The target was an S24 family peptidase from Paraburkholderia, possibly a single domain of it.

Target sequence: MTERYLSFPMPNNDMRPRIKAGEAVIYDTQGGAEPGDDVVIELVDGGFIVRELIARTDDGFRLKSYAPSAVGALPTARVAAVYPVVARARPAFMKEIEANQGVQS

Starting antibody Fv, numbered sequentially along each chain: VH: EVQLVESGGGLVQPGGSLRLSCAASGFTISTAGIHWVRQAPGKGLEWVASILVRPGKTYYADSVKGRFTISADTSKNTAYLQMNSLRAEDTAVYYCARALRHYSKEGVGMAYWGQGTLVTVSS VL: DIQMTQSPSSLSASVGDRVTITCRASQSIDDALAWYQQKPGKAPKLLIYSADELQSGVPSRFSGSRSGTDFTLTISSLQPEDFATYYCQQNYEPPFTFGQGTKVEIK

Co-folded model of the target and the binder:
């Protein structure tokens, strides 16, 4: 319950200009994703990818990256979870927030 | 620095039980995928079980289903493999590993490994 | 289940040789293939992920490629520290199966 919103630094420019490398990606581990959202996808092997959710289909997800611009499909069987991105933030802001949260989570 | 340290291996009789621990440091397991891979003496690598801690998803090799249980205790930053009804063919070095945290690529690999703990099942 | 057929099971080579190891998946796995190196008594070390992506800290003489369901690990100029056993693993879907391994030995 205490970790509903999680973040990580964007590792690359695949979603540029929407999300730039190094920016914090803030996602909702309890929220439902809607078409048009940027999403964090947790894969069955434990990997994570960031895409725009274009559509849910009967057999998976249509997903979009921006640099390069591409739409692909990801089968449901490969997806462990889909989390909506709720914000992006400057790295400096996230460092300030982390410094102010010195207690247990 | 990311570290994984296995413990709990040892000698056990067939039909016995052991619990292996995978203590993590340098990262928080609550958002991680933790995997167990074993290697019988002189043999290749065999994937055993995985847990994706946040969604609570677990996966098992057919050879261990119903006998082994993978779990995590986020307060101790530790994953576990409970091994019941042990058989001679379960004799192996057991490694825990964590997937590469790479948010732009599919099909990442296991980037971080412990040094392994030996389990010997012998009468 | 997805079977990974790795070949050869062993090979002998000299320092400086170009070495090629192949894995074939029993079905399409897209690029979800990793390569590991393992030395005796040590844990495996990730070399390549997503079929052709070089892991951080791995020398550039290692490379991976894919053609359909055939995956290749190449060592462009074998070094003394490269004598080891190499494994492929599919991480497309559970069970996350490994190939049988390829032992690279000193000729």
């Amino acid at each position: 319950m205490t970790e509903r919103y999680l973040s990580f630094p964007m590792p690359n420019n695949d979603m540029r200009p929407r999300i730039k490398a190094g920016e914090a990606v803030i996602y909702d581990t309890q929220g439902g994703a809607e078409p048009g959202d940027d999403v964090v996808i947790e894969l069955v092997d434990g990997g994570f990818i960031v895409r725009e959710l274009i559509a849910r289909t009967d057999d998976g997800f249509r997903l979009k990256s921006y640099a390069p611009s591409a739409v692909g499909a990801l089968p449901t069987a490969r997806v462990a979870a889909v989390y909506p991105v709720v914000a992006r933030a400057r790295p400096a802001f996230m460092k300030e927030i982390e410094a102010n949260q010195g207690v247990q989570s | 620095e990311v570290q994984l340290v296995e413990s709990g291996g040892g000698l056990v009789q067939p039909g016995g039980s052991l619990r292996l621990s995978c203590a993590a440091s340098g990262f928080t397991i609550s958002t991680a995928g933790i995997h167990w891979v074993r290697q019988a003496p002189g043999k290749g690598l065999e994937w055993v079980a995985s847990i994706l801690v946040r969604p609570g998803k677990t996966y098992y090799a057919d050879s261990v289903k119903g006998r082994f249980t993978i779990s995590a205790d986020t307060s101790k930053n530790t994953a576990y493999l409970q091994m019941n009804s042990l058989r001679a063919e379960d004799t192996a070095v057991y490694y825990c590993a964590r997937a590469l945290r790479h948010y732009s690529k599919e099909g990442v690999g296991m980037a971080y490994w412990g040094q392994g703990t030996l389990v010997t099942v012998s009468s | 289940d997805i079977q990974m057929t790795q070949s050869p099971s062993s090979l002998s080579a000299s320092v400086g040789d170009r070495v090629t190891i192949t894995c074939r998946a029993s079905q399409s796995i897209d690029d979800a293939l990793a390569w590991y190196q393992q030395k005796p008594g040590k844990a495996p070390k990730l070399l390549i992920y997503s079929a052709d992506e070089l892991q951080s800290g791995v020398p550039s003489r290692f490379s991976g490629s894919r053609s359909g369901t055939d995956f290749t690990l190449t060592i462009s100029s074998l070094q003394p520290e490269d004598f080891a056993t190499y494994y492929c693993q599919q991480n497309y879907e559970p069970p996350f199966t490994f190939g049988q391994g390829t032992k690279v030995e000193i000729k």

All structures and effects reported here were computed by structure prediction, not measured.

## Variant 1

VH L52D, R54A and V108I were combined with VL F96M. VH L52 had packed against target E42 and V44, VH R54 had formed a salt bridge with target E3, and VH V108 and VL F96 had contacted target D45. The predicted change in binding was a large decrease, with no reliable pose. Aspartate beside target E42 may have been repelled.

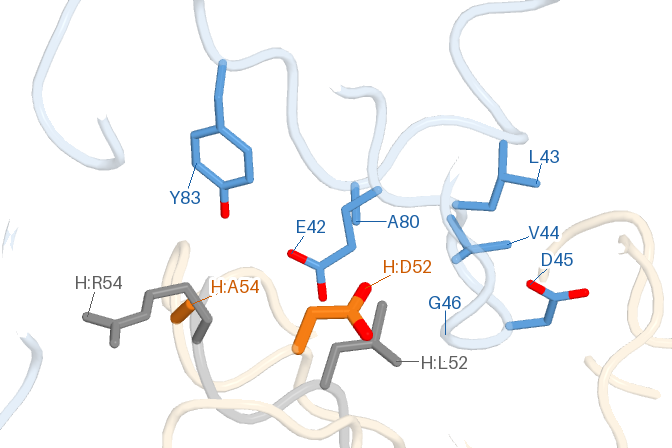
VH L52D and R54A near target E42, V44 and Y83, with old side chains gray, new ones orange and target residues blue. Only one of the repeated predictions is pictured each time, with dashes for its possible hydrogen bonds; the text counts only contacts that most of the models share.

## Variant 2

VH R54E reversed the charge facing target E3. VH Y103V replaced a ring lying against target F8, P11 and F48. These substitutions were expected to weaken binding. VH E54 contacted target M1 and T29 without the salt bridge, and VH V103, probably too short for that nonpolar patch, made only glancing contact.

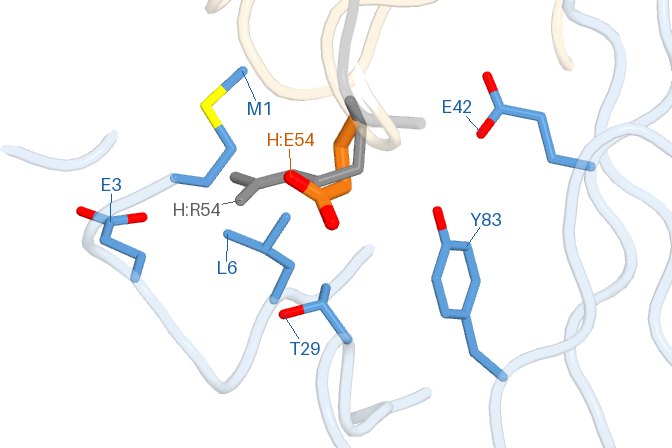
VH R54E near target M1, E3 and T29.

## Variant 3

VH L52G and VL F96Y altered hydrophobic residues that both touched target V44. The change was predicted to hurt binding badly, and no dependable pose emerged. Removing one side chain and adding a hydroxyl to the other plausibly spoiled the nonpolar packing there.

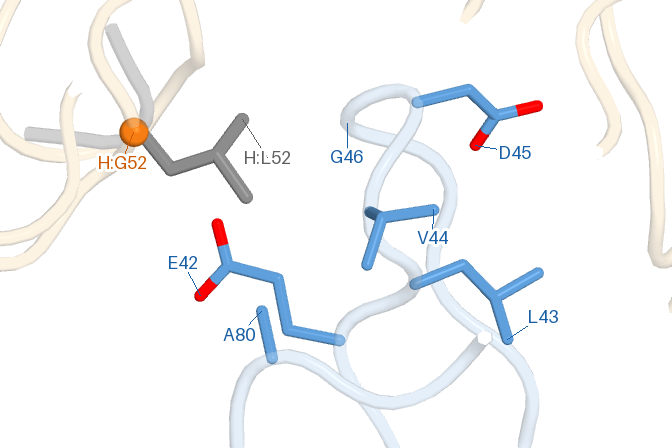
VH L52G, overlaid on the earlier pose, near target E42 and V44.

## Variant 4

VH R54Q neutralized the partner of target E3, and VL Y92H replaced a ring resting on target R78. Predicted affinity fell. VH Q54 hydrogen-bonded to target T29 and VL H92 to target R78, but these bonds apparently did not offset the lost salt bridge and the loss of VH E106 packing against target L43.

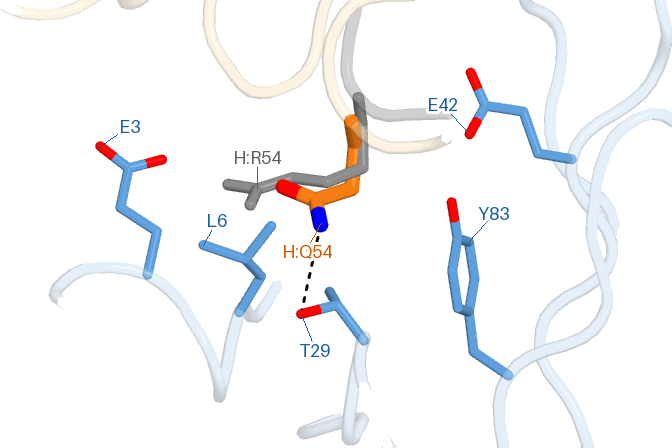
VH R54Q near target E3, T29 and Y83.

## Variant 5

VH L52I accompanied VL A32F, Y92M and F96L. VH L52 and VL F96 had contacted target V44, while VL Y92 and, faintly, A32 had touched target R78. This form performed worse than the working design in the prediction. VH I52 reached target A80, and VL L96 only grazed target V44. VL F32 packed against target R78, perhaps displacing it, since its salt bridges to VH E106 and VL D30 disappeared.

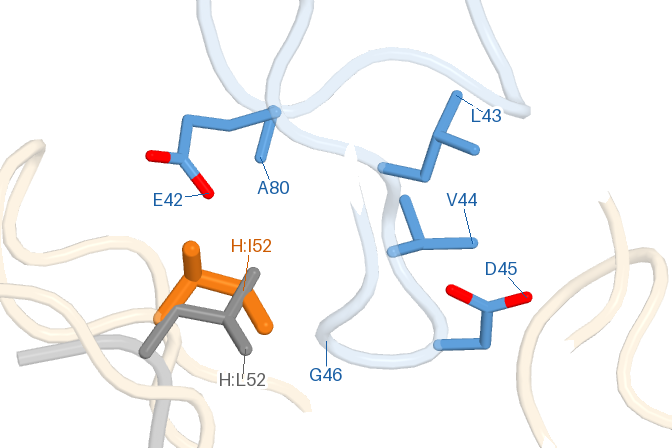
VH L52I near target E42, V44 and A80.

## Variant 6

VH T31M, R54T and Y103V were joined by VL Y92D. VH T31 had brushed target L6 and F48; the others had engaged target E3, F48 and R78, respectively. Much weaker binding was expected of this variant. No credible pose was obtained, possibly because several separate contact regions were disturbed together.

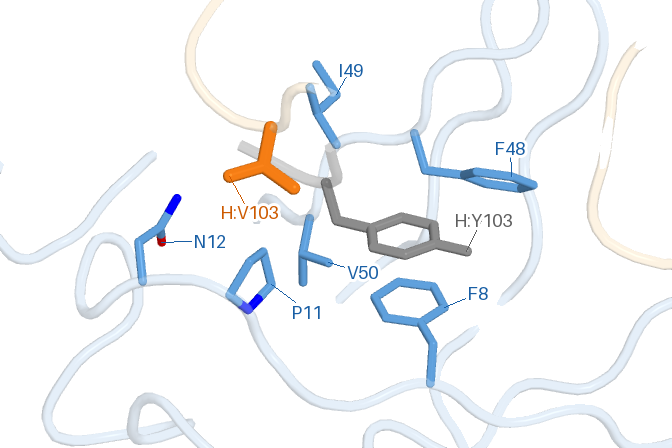
VH Y103V near target F8, P11 and F48.

## Variant 7

VH L52I, R54S and G107R were paired with VL D30E. VH L52 had contacted target V44, VH R54 had paired with target E3, VL D30 had paired with target R78, and VH G107 had lain near that arginine. Computed binding decreased sharply, leaving the pose uncertain. An arginine beside target R78 could have caused crowding and repulsion.

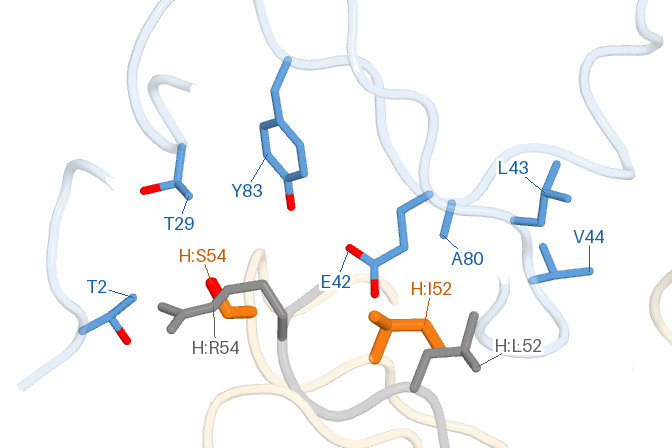
VH L52I and R54S near target T29, V44 and Y83.

## Variant 8

VH S30N and K105I changed residues that grazed target E3 and F48, respectively; VL Y92W and F96R changed rings against target R78 and V44. Together they were predicted to make binding far weaker. The pose was unresolved, but burying a charge against target V44 was one plausible cost.

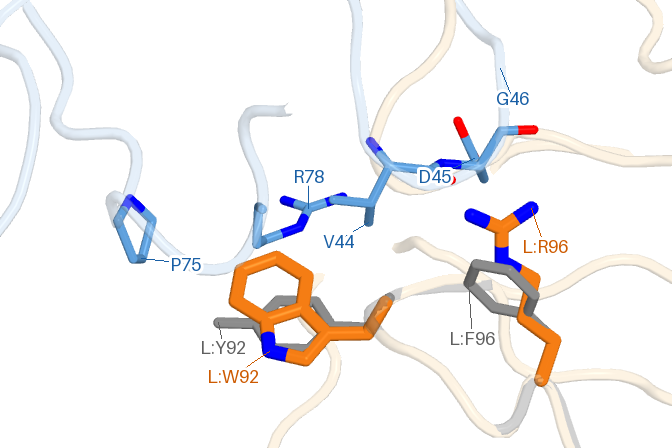
VL Y92W and F96R, overlaid on the earlier pose, near target V44, D45 and R78.

## Variant 9

VH H35R and H102F were combined with VL N91Y and P94D. VH H35 had hydrogen-bonded to the backbone of target D45, and VH H102 had skimmed target F48. VL N91 and P94 had packed against target D45 and V44, respectively. The change severely hurt modelled binding and gave no trustworthy pose. Added bulk and charge may have obstructed the target's V44–D45 loop.

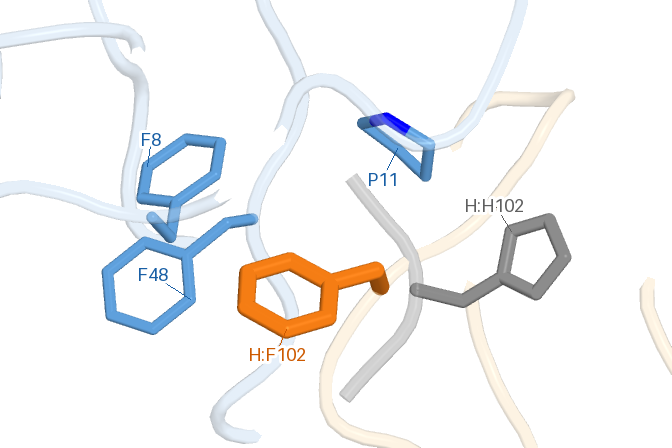
VH H102F near target F8, P11 and F48.

## Variant 10

VH L52Y, P55N and Y103F came with VL N91S. VH L52 and P55 had touched target E42, VH Y103 target F48, and VL N91 target D45. Predicted affinity dropped steeply. VH F103 retained the ring contacts but not the backbone hydrogen bonds. VH Y52 bonded to the backbone of target V44, from which VH Y59 and VL P94 withdrew, suggesting that the larger ring had crowded them out.

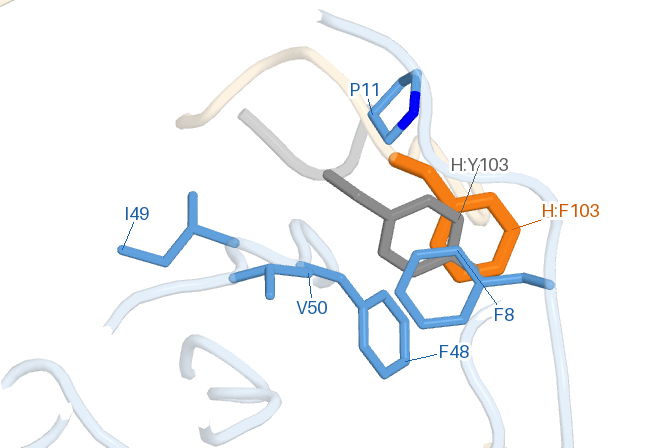
VH Y103F near target F8, P11 and F48.

## Variant 11

VH Y59F and Y103R and VL Y92F and F96T all replaced aromatic residues. VH Y59 and VL F96 had contacted target V44, VH Y103 target F48, and VL Y92 target R78. In the model, this form performed far worse than the working design. Most packing persisted, but VL T96 lost steady contact, and VH R103 placed a charge on a nonpolar patch; either could have contributed.

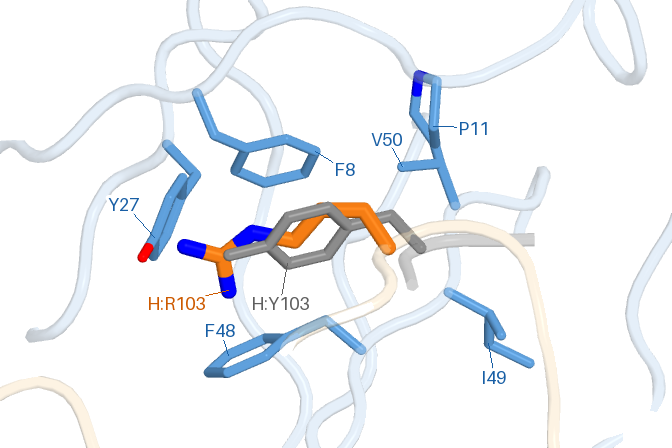
VH Y103R near target F8, P11 and F48.

## Variant 12

VH L52Y, H102S, Y103F and V108P were introduced. VH L52 had touched target V44, VH H102 and Y103 had bordered target F48, and VH V108 had made a backbone hydrogen bond to target D45. The variant was expected to bind much more weakly. VH S102 gained backbone bonds to target G46 and F48, but proline, lacking an amide hydrogen, lost the bond to target D45. VH Y59 again left target V44, possibly displaced by VH Y52.

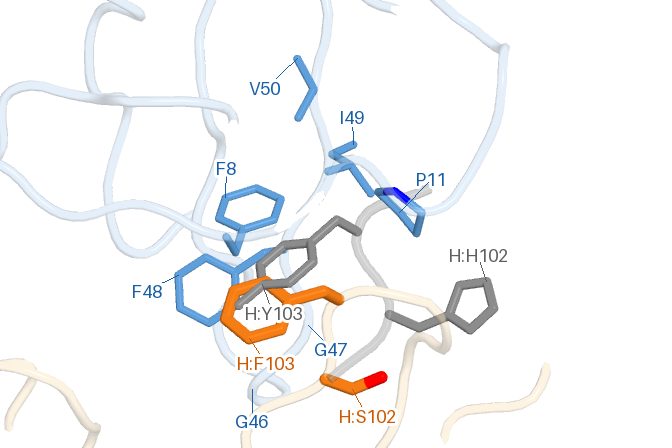
VH Y103F and H102S near target F8, G46 and F48.

## Variant 13

VH K105G and G107H altered CDR-H3 residues that only brushed the target, around F48 and R78, respectively. The predicted effect on binding was a large decrease. Their contacts stayed slight, yet VH E106 and VL D30 lost their salt bridges to target R78. Moving the glycine probably reshaped the loop presenting VH E106.

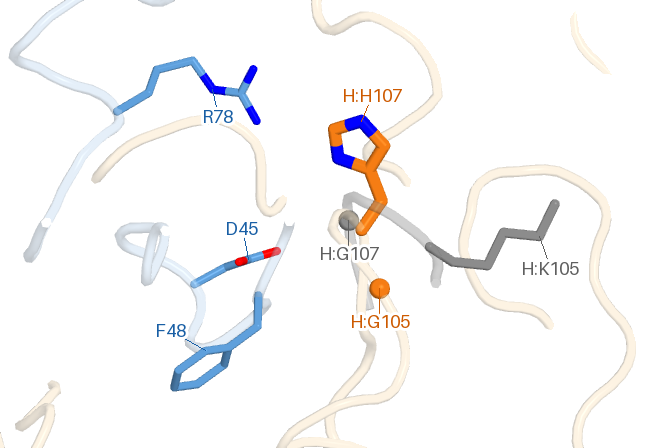
VH K105G and G107H, with the old binder overlaid on the new pose, near target D45, F48 and R78.

## Variant 14

VH T28S and M110L accompanied VL Q55N and P94A. Only VL P94 had made steady contact, with target V44. The additions were expected to weaken binding. VL A94 no longer reached that valine and VL F96 left target D45, suggesting a looser fit around this target loop.

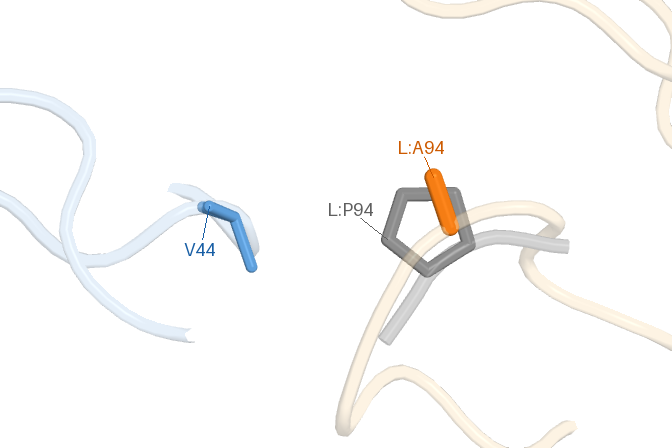
VL P94A near target V44.

## Variant 15

VH Y103M and VL F96L replaced rings against the target's F48 patch and V44–D45 loop, respectively. The change hurt predicted binding. VH M103 kept the packing without the backbone hydrogen bonds, while VL L96 lost steady contact, probably because leucine lacked the ring's reach.

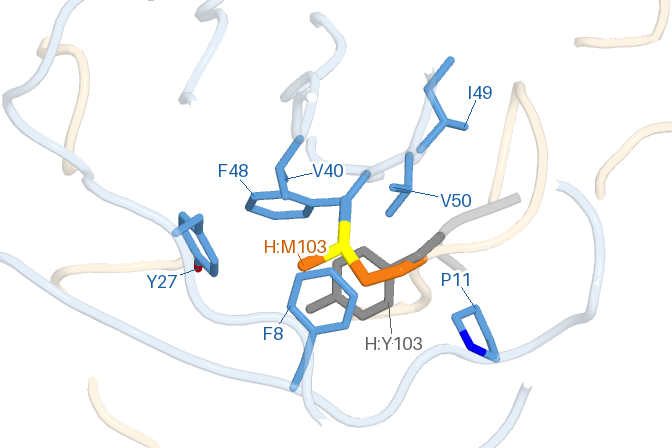
VH Y103M near target F8, P11 and F48.

## Variant 16

VH L52V, A99V, H102D and V108H were combined. The original residues had touched target E42 and V44, G46, F48 (lightly), and D45, respectively. Predicted affinity rose, and this variant became the working design. VH V52 packed against target V44 and A80, while VH P55 shifted from target E42 to A80, perhaps seating CDR-H2 better. VH V99 still met target G46, but VH D102 and H108 made only slight contact, and VH Y103 left target F8 and P11. No single substitution could be credited.

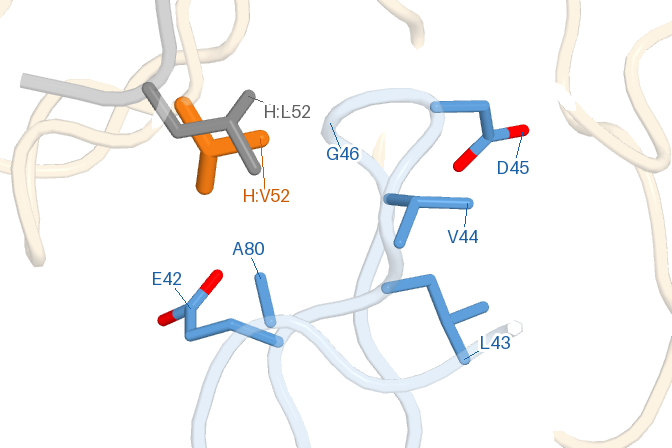
VH L52V near target E42, V44 and A80.

## Variant 17

VH P55F, K57R and D102Y were joined by VL A32V. VH P55 and K57 had contacted target A80, the lysine through a hydrogen bond to its backbone; VH D102 and VL A32 had grazed target P11 and R78, respectively. This form was computed to perform far worse than the working design. VH F55, VH Y102 and VL V32 all gained packing, but contact with target A80 largely vanished, suggesting that bulkier residues had unseated CDR-H2.

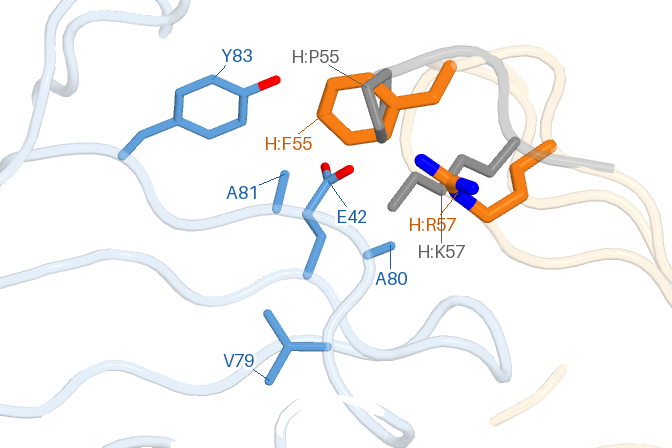
VH P55F and K57R near target A80, A81 and Y83.

## Variant 18

VH V99A and H108V restored the starting residues, replacing a valine against target G46 and a histidine skimming target D45, G47 and F48. The variant was expected to bind more strongly and became the working design. VH V108 regained its backbone hydrogen bond to target D45, and VH H35 packed against that residue. The smaller side chains probably let the target loop settle more closely.

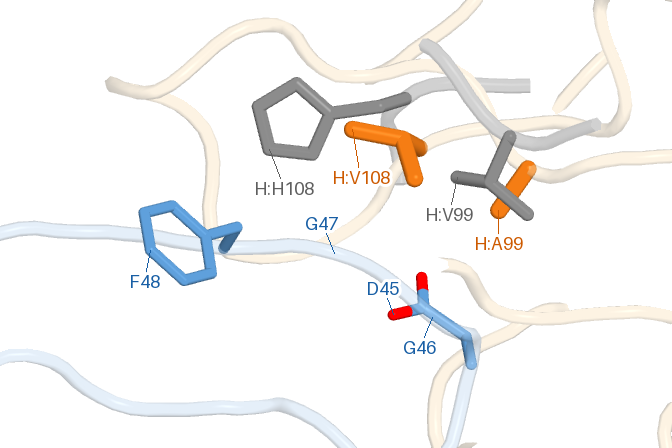
VH V99A and H108V near target D45, G46 and F48.

## Final design and target preferences

Variant 18 was the best design overall, with a confidently modelled interface and much stronger predicted binding than the start. It differed only by VH L52V and H102D, whose effects were never separated.

Final sequence: VH: EVQLVESGGGLVQPGGSLRLSCAASGFTISTAGIHWVRQAPGKGLEWVASIVVRPGKTYYADSVKGRFTISADTSKNTAYLQMNSLRAEDTAVYYCARALRDYSKEGVGMAYWGQGTLVTVSS VL: DIQMTQSPSSLSASVGDRVTITCRASQSIDDALAWYQQKPGKAPKLLIYSADELQSGVPSRFSGSRSGTDFTLTISSLQPEDFATYYCQQNYEPPFTFGQGTKVEIK

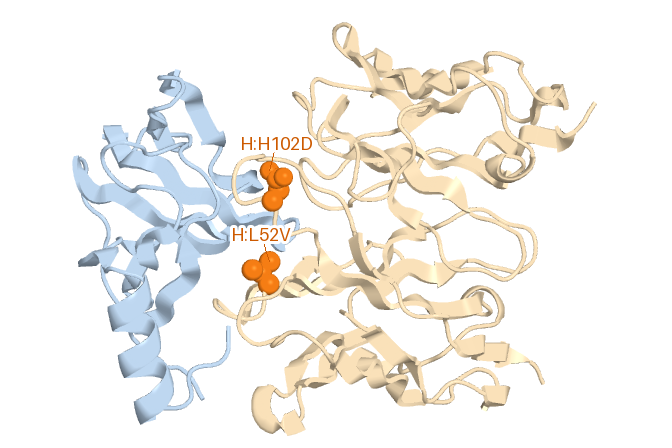
The final complex, with the target pale blue, the binder pale orange and the VH L52V and H102D side chains as orange spheres.

The predictions favored enclosing the target's V44–G46 loop. Target V44 was met by compact VH V52, aromatic VH Y59 and VL F96, and VL P94. VH H35 and the backbone of VH V108 hydrogen-bonded to target D45, while small VH A99 faced target G46. Target R78 favored acidic partners at VH E106 and VL D30, with the ring of VL Y92 alongside. Target A80 was held by VH V52, P55 and K57.

Every variant replacing VH R54 or Y103 fared worse, although always with other substitutions. The final model retained neither the salt bridge to target E3 nor firm VH Y103 contacts; VH R54 packed against target L6, T29 and Y83, and VH R101 against target F48.

Within the limits of these combined substitutions, the predictions argued against bulk at VH positions 52, 55 and 107, new charges beside target V44, replacement of VL F96, and disruption of the salt bridges to target R78.